# A nanobody against a bacterial response regulator receiver domain

The binder covers a surface of helices and loops on a bacterial protein containing a response regulator receiver domain. Acidic side chains are plentiful here, interspersed with small nonpolar patches. All structures and binding outcomes below are computed, not measured.

Target sequence: MTTAQTVLIVEDEFLIRLSACETFTEAGFVVLQAESGEQAVEILSDDSQIDVVFTDIRLGGALTGWDVAEEARIKRPDVRVIYASGNAIDPTRNVSGSQFFGKPYDPEVIVDACRRPAAR

Starting nanobody: EVQLVESGGGLVQAGGSLRLSCAASGSTIPILYRRWYRQAPGKQRELVASILNEKPKNYVDSVKGRFTISRDNAENTLYLQMNSLKPEDTAVYYCWDVLDTPEGERYWGQGTQVTVSS

A model of the two together, with the target as the first chain:
């Protein structure tokens, strides 16, 4: 039995979030989910283990996936960050070593990315 | 338009304390999310502490147990209480606010200098 990774999935659209959560659960991850940047920041303020943050950039409120990723890296400097993007990317906003995937994405592809060695 | 003004910086000996303030003015829109950043000479700006609504969320490891972020909603003021200061805390400290709107407008203060001598 492999040591389970924990993923925080941040996605404001319910069906997309449900699909991603199911795919990660079936792949053996412990899944935490947030429907907003604010909920994600609440989860991140806990000392719980989070190995991956998978976040949409635009979350339909004041906080964005950029904010979420920056918050995650305060306590968890080595956390893997993956952004889902439908628009042009601001190259000054992403945290170091992060990855981007275009929307629409296949959640299986994101899971596979989490099993590869992290970029430097 | 929101204006953020930091105050409370200065020169202090190692082991001392300072309390930074960040006064927000120019809008009636509530502020949802606030951060303190710092930037030492020749270094990148570093996130120090964050607060969502009235609850502190995170601190960078180098300041845990020494710094406390807080806010006073009646005065719309953000605070950073800095205790047990070290020379490596020397930096310009900035506040940064996100308004409670779907657009999430963001504002920076102009910064206040903190210098910790050994």
């Amino acid at each position: 039995m492999t040591t389970a990774q924990t993923v925080l999935i941040v996605e404001d659209e319910f069906l997309i979030r449900l699909s991603a959560c199911e795919t990660f659960t079936e792949a053996g991850f412990v899944v935490l989910q947030a429907e907003s940047g604010e909920q994600a920041v609440e989860i991140l303020s806990d000392d719980s283990q989070i190995d991956v943050v998978f976040t949409d950039i635009r979350l339909g409120g004041a906080l964005t996936g950029w904010d979420v990723a920056e918050e995650a890296r305060i306590k968890r400097p080595d956390v893997r960050v993956i952004y889902a993007s439908g628009n042009a990317i601001d190259p000054t906003r992403n945290v170091s070593g992060s990855q981007f995937f275009g929307k629409p994405y296949d959640p299986e592809v994101i899971v596979d990315a989490c099993r590869r060695p992290a970029a430097r | 338009e929101v204006q953020l003004v930091e105050s409370g910086g200065g020169l202090v000996q190692a082991g001392g304390s300072l309390r930074l303030s960040c006064a927000a003015s120019g809008s009636t829109i509530p502020i949802l999310y606030r951060r303190w950043y710092r930037q030492a000479p020749g270094k990148q700006r570093e996130l120090v502490a964050s607060i969502l609504n009235e609850k502190p969320k995170n601190y960078v490891d180098s300041v845990k147990g020494r710094f406390t972020i807080s806010r006073d909603n009646a005065e719309n003021t953000l605070y950073l209480q800095m205790n047990s200061l070290k020379p490596e805390d020397t930096a310009v400290y900035y506040c940064w606010d996100v308004l409670d709107t779907p657009e999430g407008e963001r504002y920076w203060g102009q910064g206040t200098q903190v210098t910790v001598s050994s």

Numbering runs sequentially along each chain, without an antibody scheme. Every mutation is in the binder. Each mutant is made from and compared with the reference, the best design so far, which is initially the starting nanobody.

## CDR1 and its neighbours along the acidic face

With leucine 32 changed to phenylalanine, the binder is predicted to bind much less readily. The CDR1 leucine rests against target Glu38, and the ring additionally reaches target Ala62 and Leu63. Binder Arg35 gains a salt bridge to target Glu71, but binder Leu52 leaves target Val41. The bulkier ring may disturb neighbouring packing.

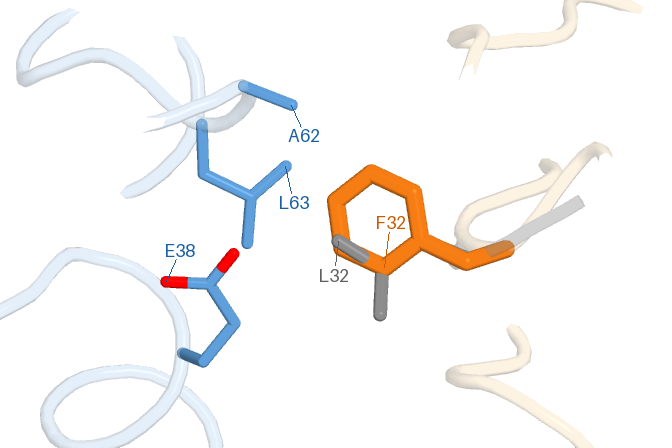
Leucine 32 to phenylalanine beside target Glu38, Ala62 and Leu63, with the old side chain gray, the new one orange and target residues blue. Each close-up shows one of several predicted models, with close polar atoms joined by dashes; the text follows the consensus of the predictions, so the two can differ.

Introducing asparagine 58 to tyrosine in CDR2 has little effect on predicted binding. The ring keeps asparagine's contacts with target Ile74 and Lys75 but drops its hydrogen bond to Glu71. Binder Ser50 also loses its bond to that glutamate, while binder Arg35 trades target Asp67 and Glu70 for it. Gains and losses appear to balance, and the reference stands.

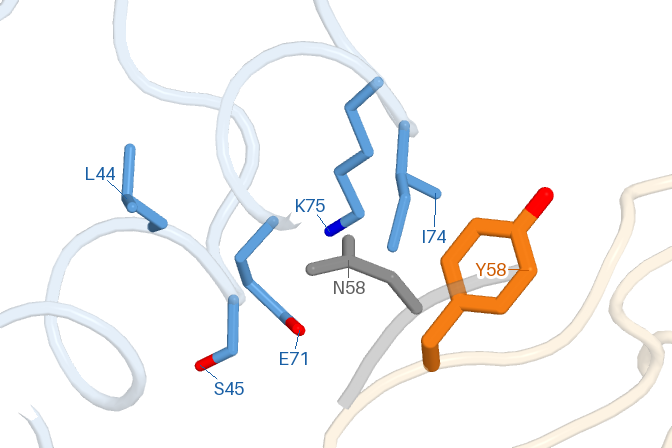
Asparagine 58 to tyrosine, with target Glu71, Ile74 and Lys75.

On mutating tyrosine 33 to tryptophan and arginine 106 to aspartate, predicted affinity falls sharply. The mutant cannot be placed reliably on the target. In the reference, Tyr33 touches target Leu63 and hydrogen-bonds to Glu71, while Arg106 in CDR3 bonds to the backbone of target Ala62 and pairs with Asp67. An aspartate could repel Asp67, though either mutation may be responsible.

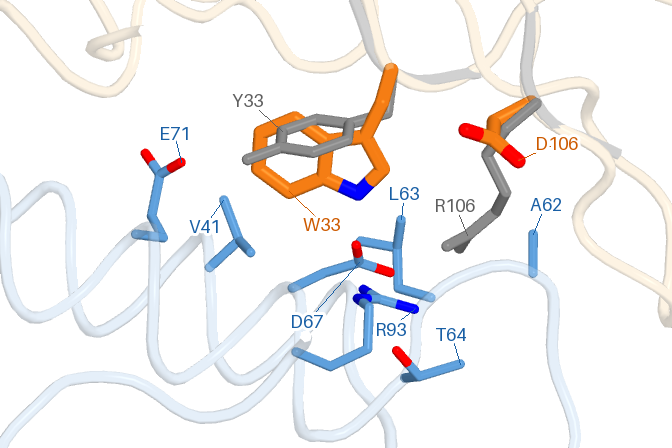
Tyrosine 33 to tryptophan and arginine 106 to aspartate, laid onto the earlier pose near target Leu63, Asp67 and Glu71.

Arginine 35 to isoleucine makes the modelled binder far less sticky, leaving no dependable binding orientation. Arg35 in CDR1 forms a salt bridge with target Glu70 and a hydrogen bond to the Asp67 backbone. Isoleucine can do neither, so this arginine looks like an anchor in the acidic patch.

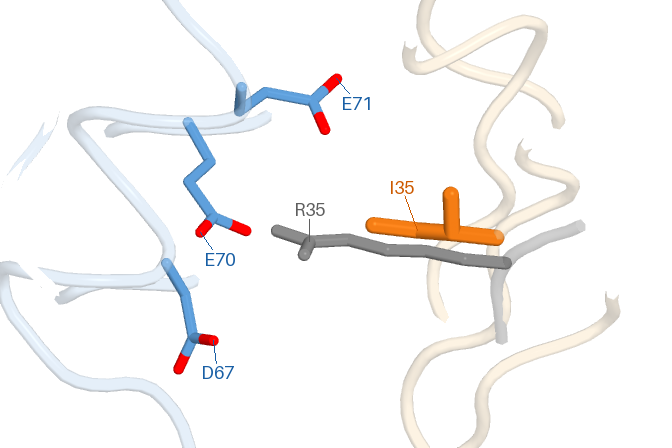
Arginine 35 to isoleucine, with target Asp67, Glu70 and Glu71.

Relative to the reference, arginine 35 to lysine with serine 50 to histidine greatly weakens the predicted association. Again, the binding geometry is uncertain. Lysine keeps the charge but lacks arginine's broad hydrogen-bonding head, and histidine may crowd the spot where Ser50 in CDR2 bonds to target Glu71. Their effects cannot be separated.

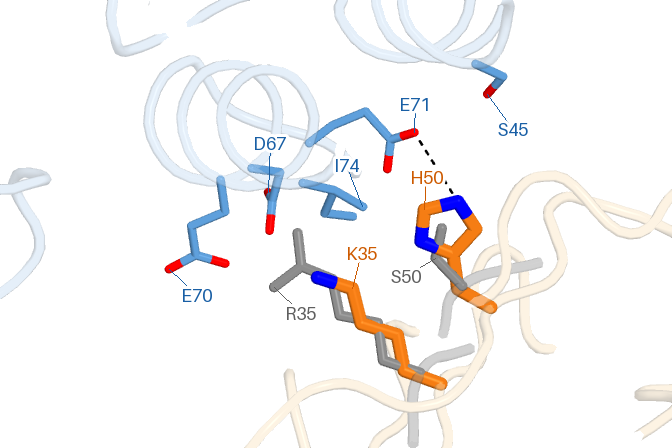
Arginine 35 to lysine and serine 50 to histidine, with target Ser45, Asp67, Glu70, Glu71 and Ile74.

## Around target Val41, Leu63 and Asp67

Carrying proline 56 to threonine and leucine 99 to tyrosine, the binder is predicted to bind more readily. Pro56 in CDR2 has no consistent partner, whereas threonine settles against target Val41 and Glu42 as binder Lys57 releases them and Ser45. Binder Leu32 also reaches target Leu63. Position 99 in CDR3 only grazes target Ala62 with either residue, which points toward Thr56 without isolating it. Both mutations enter the reference.

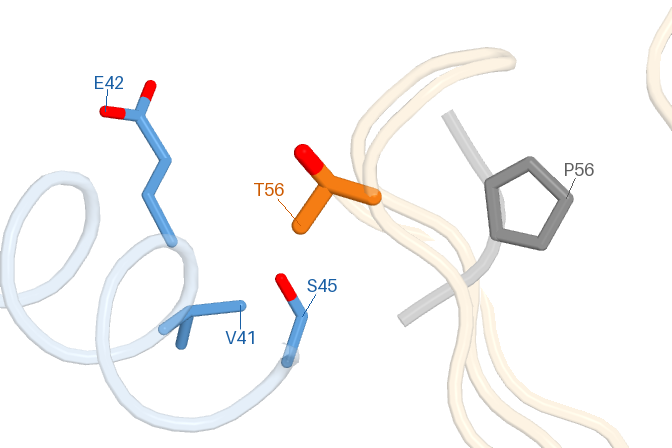
Proline 56 to threonine, with the old binder laid onto the new pose beside target Val41, Glu42 and Ser45.

Introduced together, tyrosine 33 to tryptophan and tyrosine 59 to leucine impair predicted binding. Tryptophan spreads across target Val41, Leu63, Asp67 and Glu71 without tyrosine's hydrogen bond. Binder Val98 loses target Leu63, and binder Asn58 loses target Lys75. Position 59 stays marginal near target Ile74, so crowding by the indole is a plausible but unproven cause.

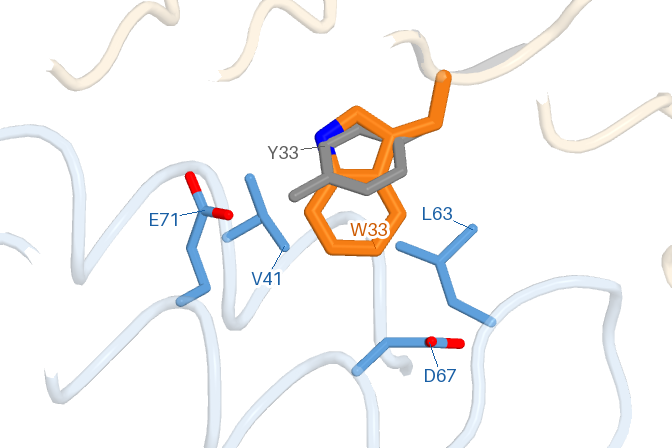
Tyrosine 33 to tryptophan among target Val41, Leu63, Asp67 and Glu71.

With tyrosine 33 to leucine, computed affinity increases. Leucine keeps the contact with target Leu63 and lies against Glu71, giving up the hydrogen bond. A compact aliphatic side chain apparently fits here better than a ring, and binder Arg35 and Ser50 still offer the glutamate polar partners. This mutant becomes the reference.

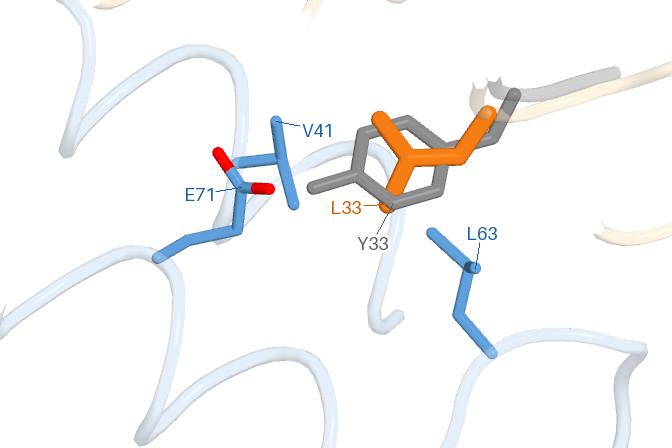
Tyrosine 33 to leucine, with target Val41, Leu63 and Glu71.

Tryptophan 96 to tyrosine leaves the modelled binder about as sticky as before. This CDR3 position skims target Asp67, and tyrosine also brushes Arg93. Small shifts elsewhere include binder Leu47 meeting target Glu70 and binder Leu33 leaving target Glu71. Either ring seems acceptable at this fringe, and the reference keeps tryptophan.

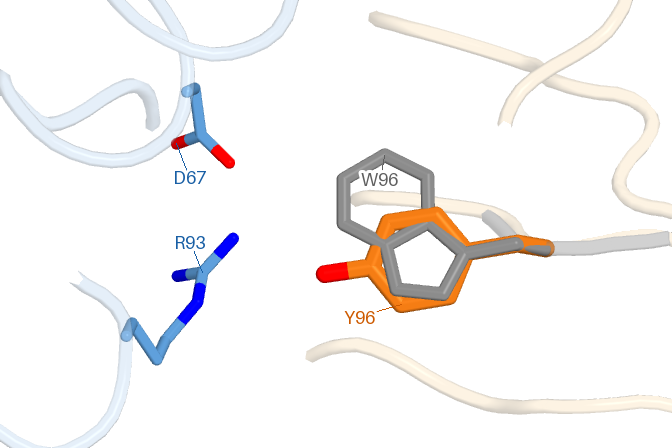
Tryptophan 96 to tyrosine near target Asp67 and Arg93.

## CDR2 along the target helices

Asparagine 58 to leucine with tyrosine 99 to leucine hardly alters the predicted association. In the current reference, Asn58 lies against target Ser45, Ile74 and Lys75; leucine keeps these and adds Leu44. Position 99 remains peripheral. The extra nonpolar contact brings no evident benefit, and neither mutation is kept.

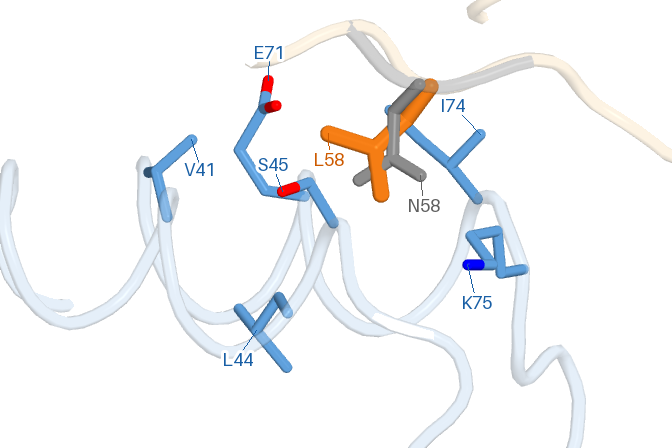
Asparagine 58 to leucine, with target Leu44, Ser45, Ile74 and Lys75.

After leucine 52 to valine, the binder is expected to bind less readily. Leucine spans target Glu38 and Val41, but the shorter valine reaches only Val41. Binder Arg35 also comes near the like charge of target Arg93. Side-chain reach seems to matter at position 52.

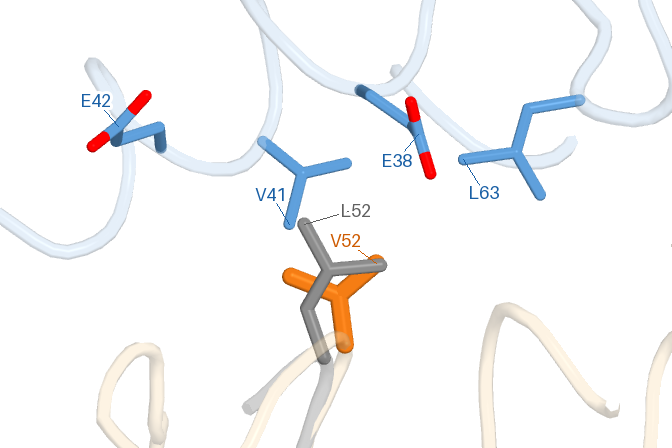
Leucine 52 to valine, with target Glu38, Val41, Glu42 and Leu63.

Introducing asparagine 58 to histidine and threonine 101 to asparagine severely impairs predicted binding. Histidine adds contact with target Leu44 and hydrogen-bonds to Glu71 and the Ser45 backbone. However, binder Leu52 loses target Glu38, and Lys64 in the binder's framework loses its salt bridge to target Asp47. Position 101 in CDR3 stays at the margin, near target Ala62.

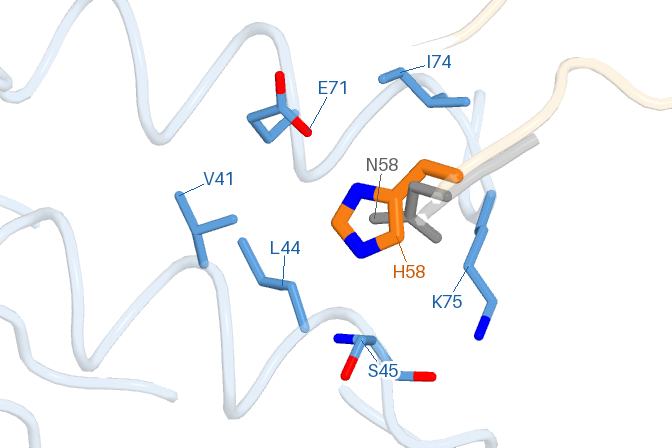
Asparagine 58 to histidine, with target Leu44, Ser45, Glu71, Ile74 and Lys75.

With asparagine 58 to histidine alone, computed affinity again drops steeply, so histidine is sufficient for the loss. The same hydrogen bonds form, and the bridge from binder Lys64 to target Asp47 again breaks. The new bonds may not repay the cost of burying a polar ring, but the contacts do not fully explain so large an effect.

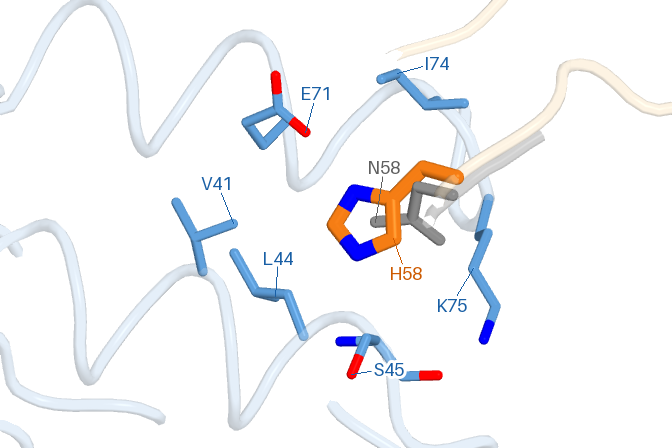
Asparagine 58 to histidine as a single mutation, among target Val41, Leu44, Ser45, Glu71, Ile74 and Lys75.

Leucine 52 to tyrosine plus asparagine 58 to tyrosine renders the binder much less sticky in the prediction, with no trustworthy placement on the target. Tyr58 is tolerated in the starting nanobody, so suspicion falls on a ring crowding target Glu38 and Val41 from position 52. The background has since changed, however, and the combination could be responsible.

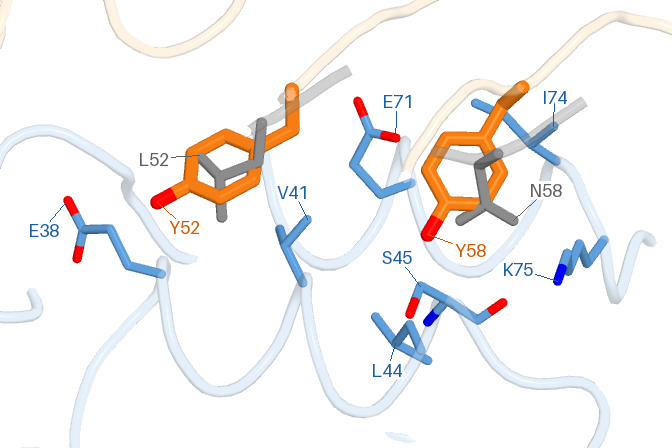
Leucine 52 to tyrosine and asparagine 58 to tyrosine, with target Glu38, Val41, Ile74 and Lys75.

Against the reference, leucine 52 to arginine with threonine 101 to valine weakens the modelled association. Despite nearby acids, arginine forms no salt bridge, only brushing target Glu38 and abandoning Val41. Binder Thr56 loses target Glu42, and the bridge to target Asp47 breaks. Position 101 remains marginal, although binder Glu103 gains a backbone hydrogen bond with target Gly61. Lost nonpolar packing at 52 is a likely contributor.

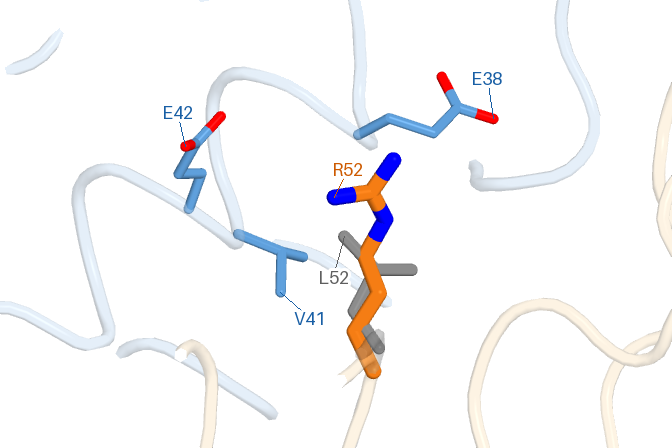
Leucine 52 to arginine near target Glu38, Val41 and Glu42.

## The binder's arginines and the target loop at Ala62

Bearing leucine 33 to methionine and arginine 106 to aspartate, the binder is predicted to bind far less readily. Methionine keeps target Leu63 and exchanges Glu71 for Val41, while binder Val98 loses target Leu63. Aspartate finds no lasting partner, forfeiting arginine's bonds to target Ala62 and Asp67. Both Asp106 mutants fare badly, which implicates the charge reversal, though neither tests it alone.

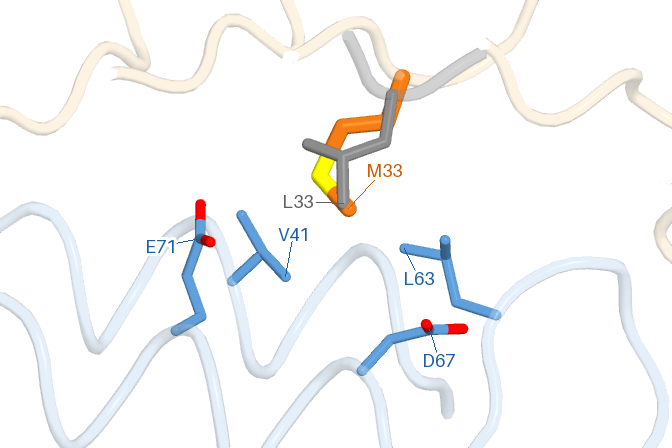
Leucine 33 to methionine, with target Val41, Leu63, Asp67 and Glu71.

Introducing threonine 56 to tyrosine and arginine 106 to methionine impairs computed binding. Tyrosine keeps target Glu42 but moves from Val41 to Ser45. Methionine rests against target Arg93, removing a like-charge pairing at the cost of the bonds to Ala62 and Asp67, while binder Arg35 now approaches Arg93. Either mutation could account for the decline.

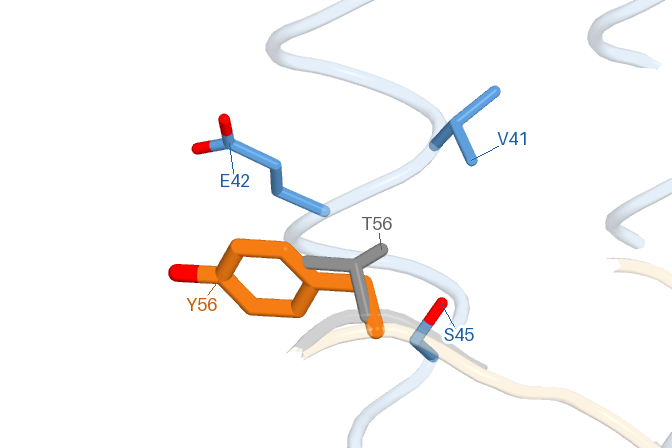
Threonine 56 to tyrosine beside target Val41, Glu42 and Ser45.

With arginine 35 to lysine and tyrosine 99 to isoleucine, predicted affinity decreases. Lysine preserves the salt bridges to target Glu70 and Glu71 but misses the Asp67 backbone. Binder Tyr37 gains a hydrogen bond to target Glu70, while binder Val98 loses target Ala62 and Leu63. Charge alone may be insufficient at 35, though Ile99, itself hardly in contact, could be unsettling its neighbour.

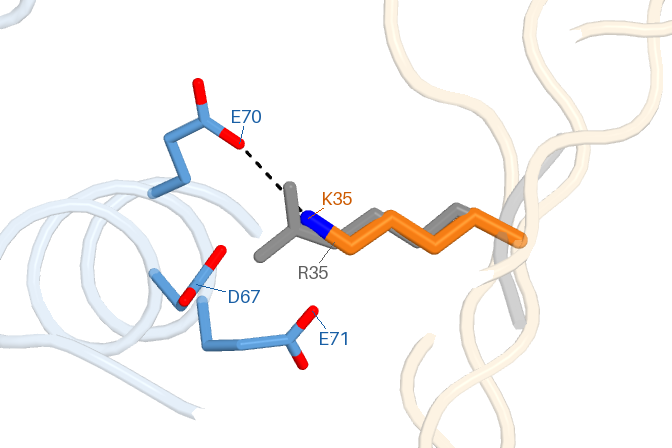
Arginine 35 to lysine, with target Asp67, Glu70 and Glu71.

Valine 98 to alanine with aspartate 100 to glutamate makes the modelled binder far less sticky. Valine in CDR3 covers target Ala62 and Leu63, whereas alanine scarcely reaches Leu63. Position 100 only skims the target, shifting from Ala62 to Arg93. Binder Leu32 slides from target Glu38 and Leu63 to Ala62, and binder Arg106 loses its backbone hydrogen bond. Shrinking position 98 may loosen the whole cluster, although it is not tested alone.

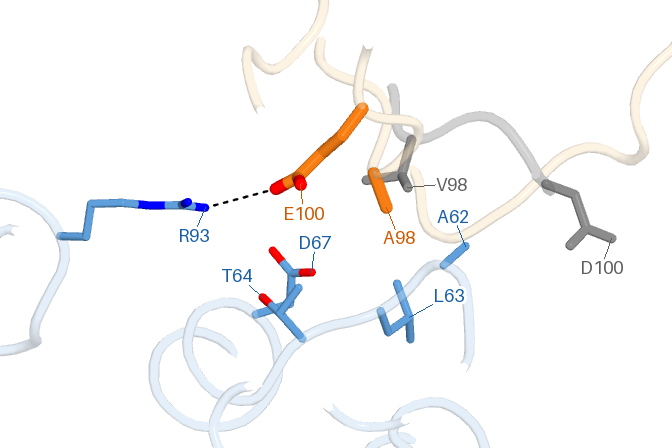
Valine 98 to alanine and aspartate 100 to glutamate, with target Ala62, Leu63, Thr64, Asp67 and Arg93.

## The interface as a whole

The best design carries tyrosine 33 to leucine, proline 56 to threonine and leucine 99 to tyrosine. It is predicted to bind far better than the starting nanobody, with a confidently modelled interface.

Final nanobody: EVQLVESGGGLVQAGGSLRLSCAASGSTIPILLRRWYRQAPGKQRELVASILNEKTKNYVDSVKGRFTISRDNAENTLYLQMNSLKPEDTAVYYCWDVYDTPEGERYWGQGTQVTVSS

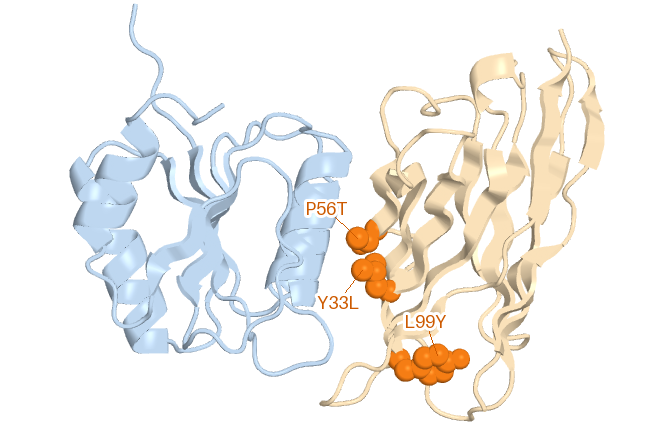
The final complex, with the target pale blue, the binder pale orange and side chains that differ from the start as orange spheres.

The predictions favor arginine at binder position 35, engaging target Glu70, Glu71 and the Asp67 backbone, and at 106, engaging target Asp67 and the Ala62 backbone. Binder Ser50 bonding to target Glu71 and binder Lys64 pairing with target Asp47 complete the polar contacts.

Around these, they favor moderately sized aliphatic side chains: binder Leu32, Leu33 and Val98 around target Leu63, and binder Leu52 across target Glu38 and Val41. Threonine suits position 56, against target Val41 and Glu42. Position 58 tolerates asparagine, tyrosine or leucine in the backgrounds tried, beside the target Ile74 that binder Leu47 and Val60 also cover.

The clearest things to avoid are phenylalanine at 32, isoleucine at 35, valine at 52 and histidine at 58. Paired mutations also argue against tryptophan at 33, tyrosine or arginine at 52, alanine at 98 and an acid at 106. On this surface, the predictions favor well-placed arginines and snug packing over simply adding bulk or hydrogen bonds.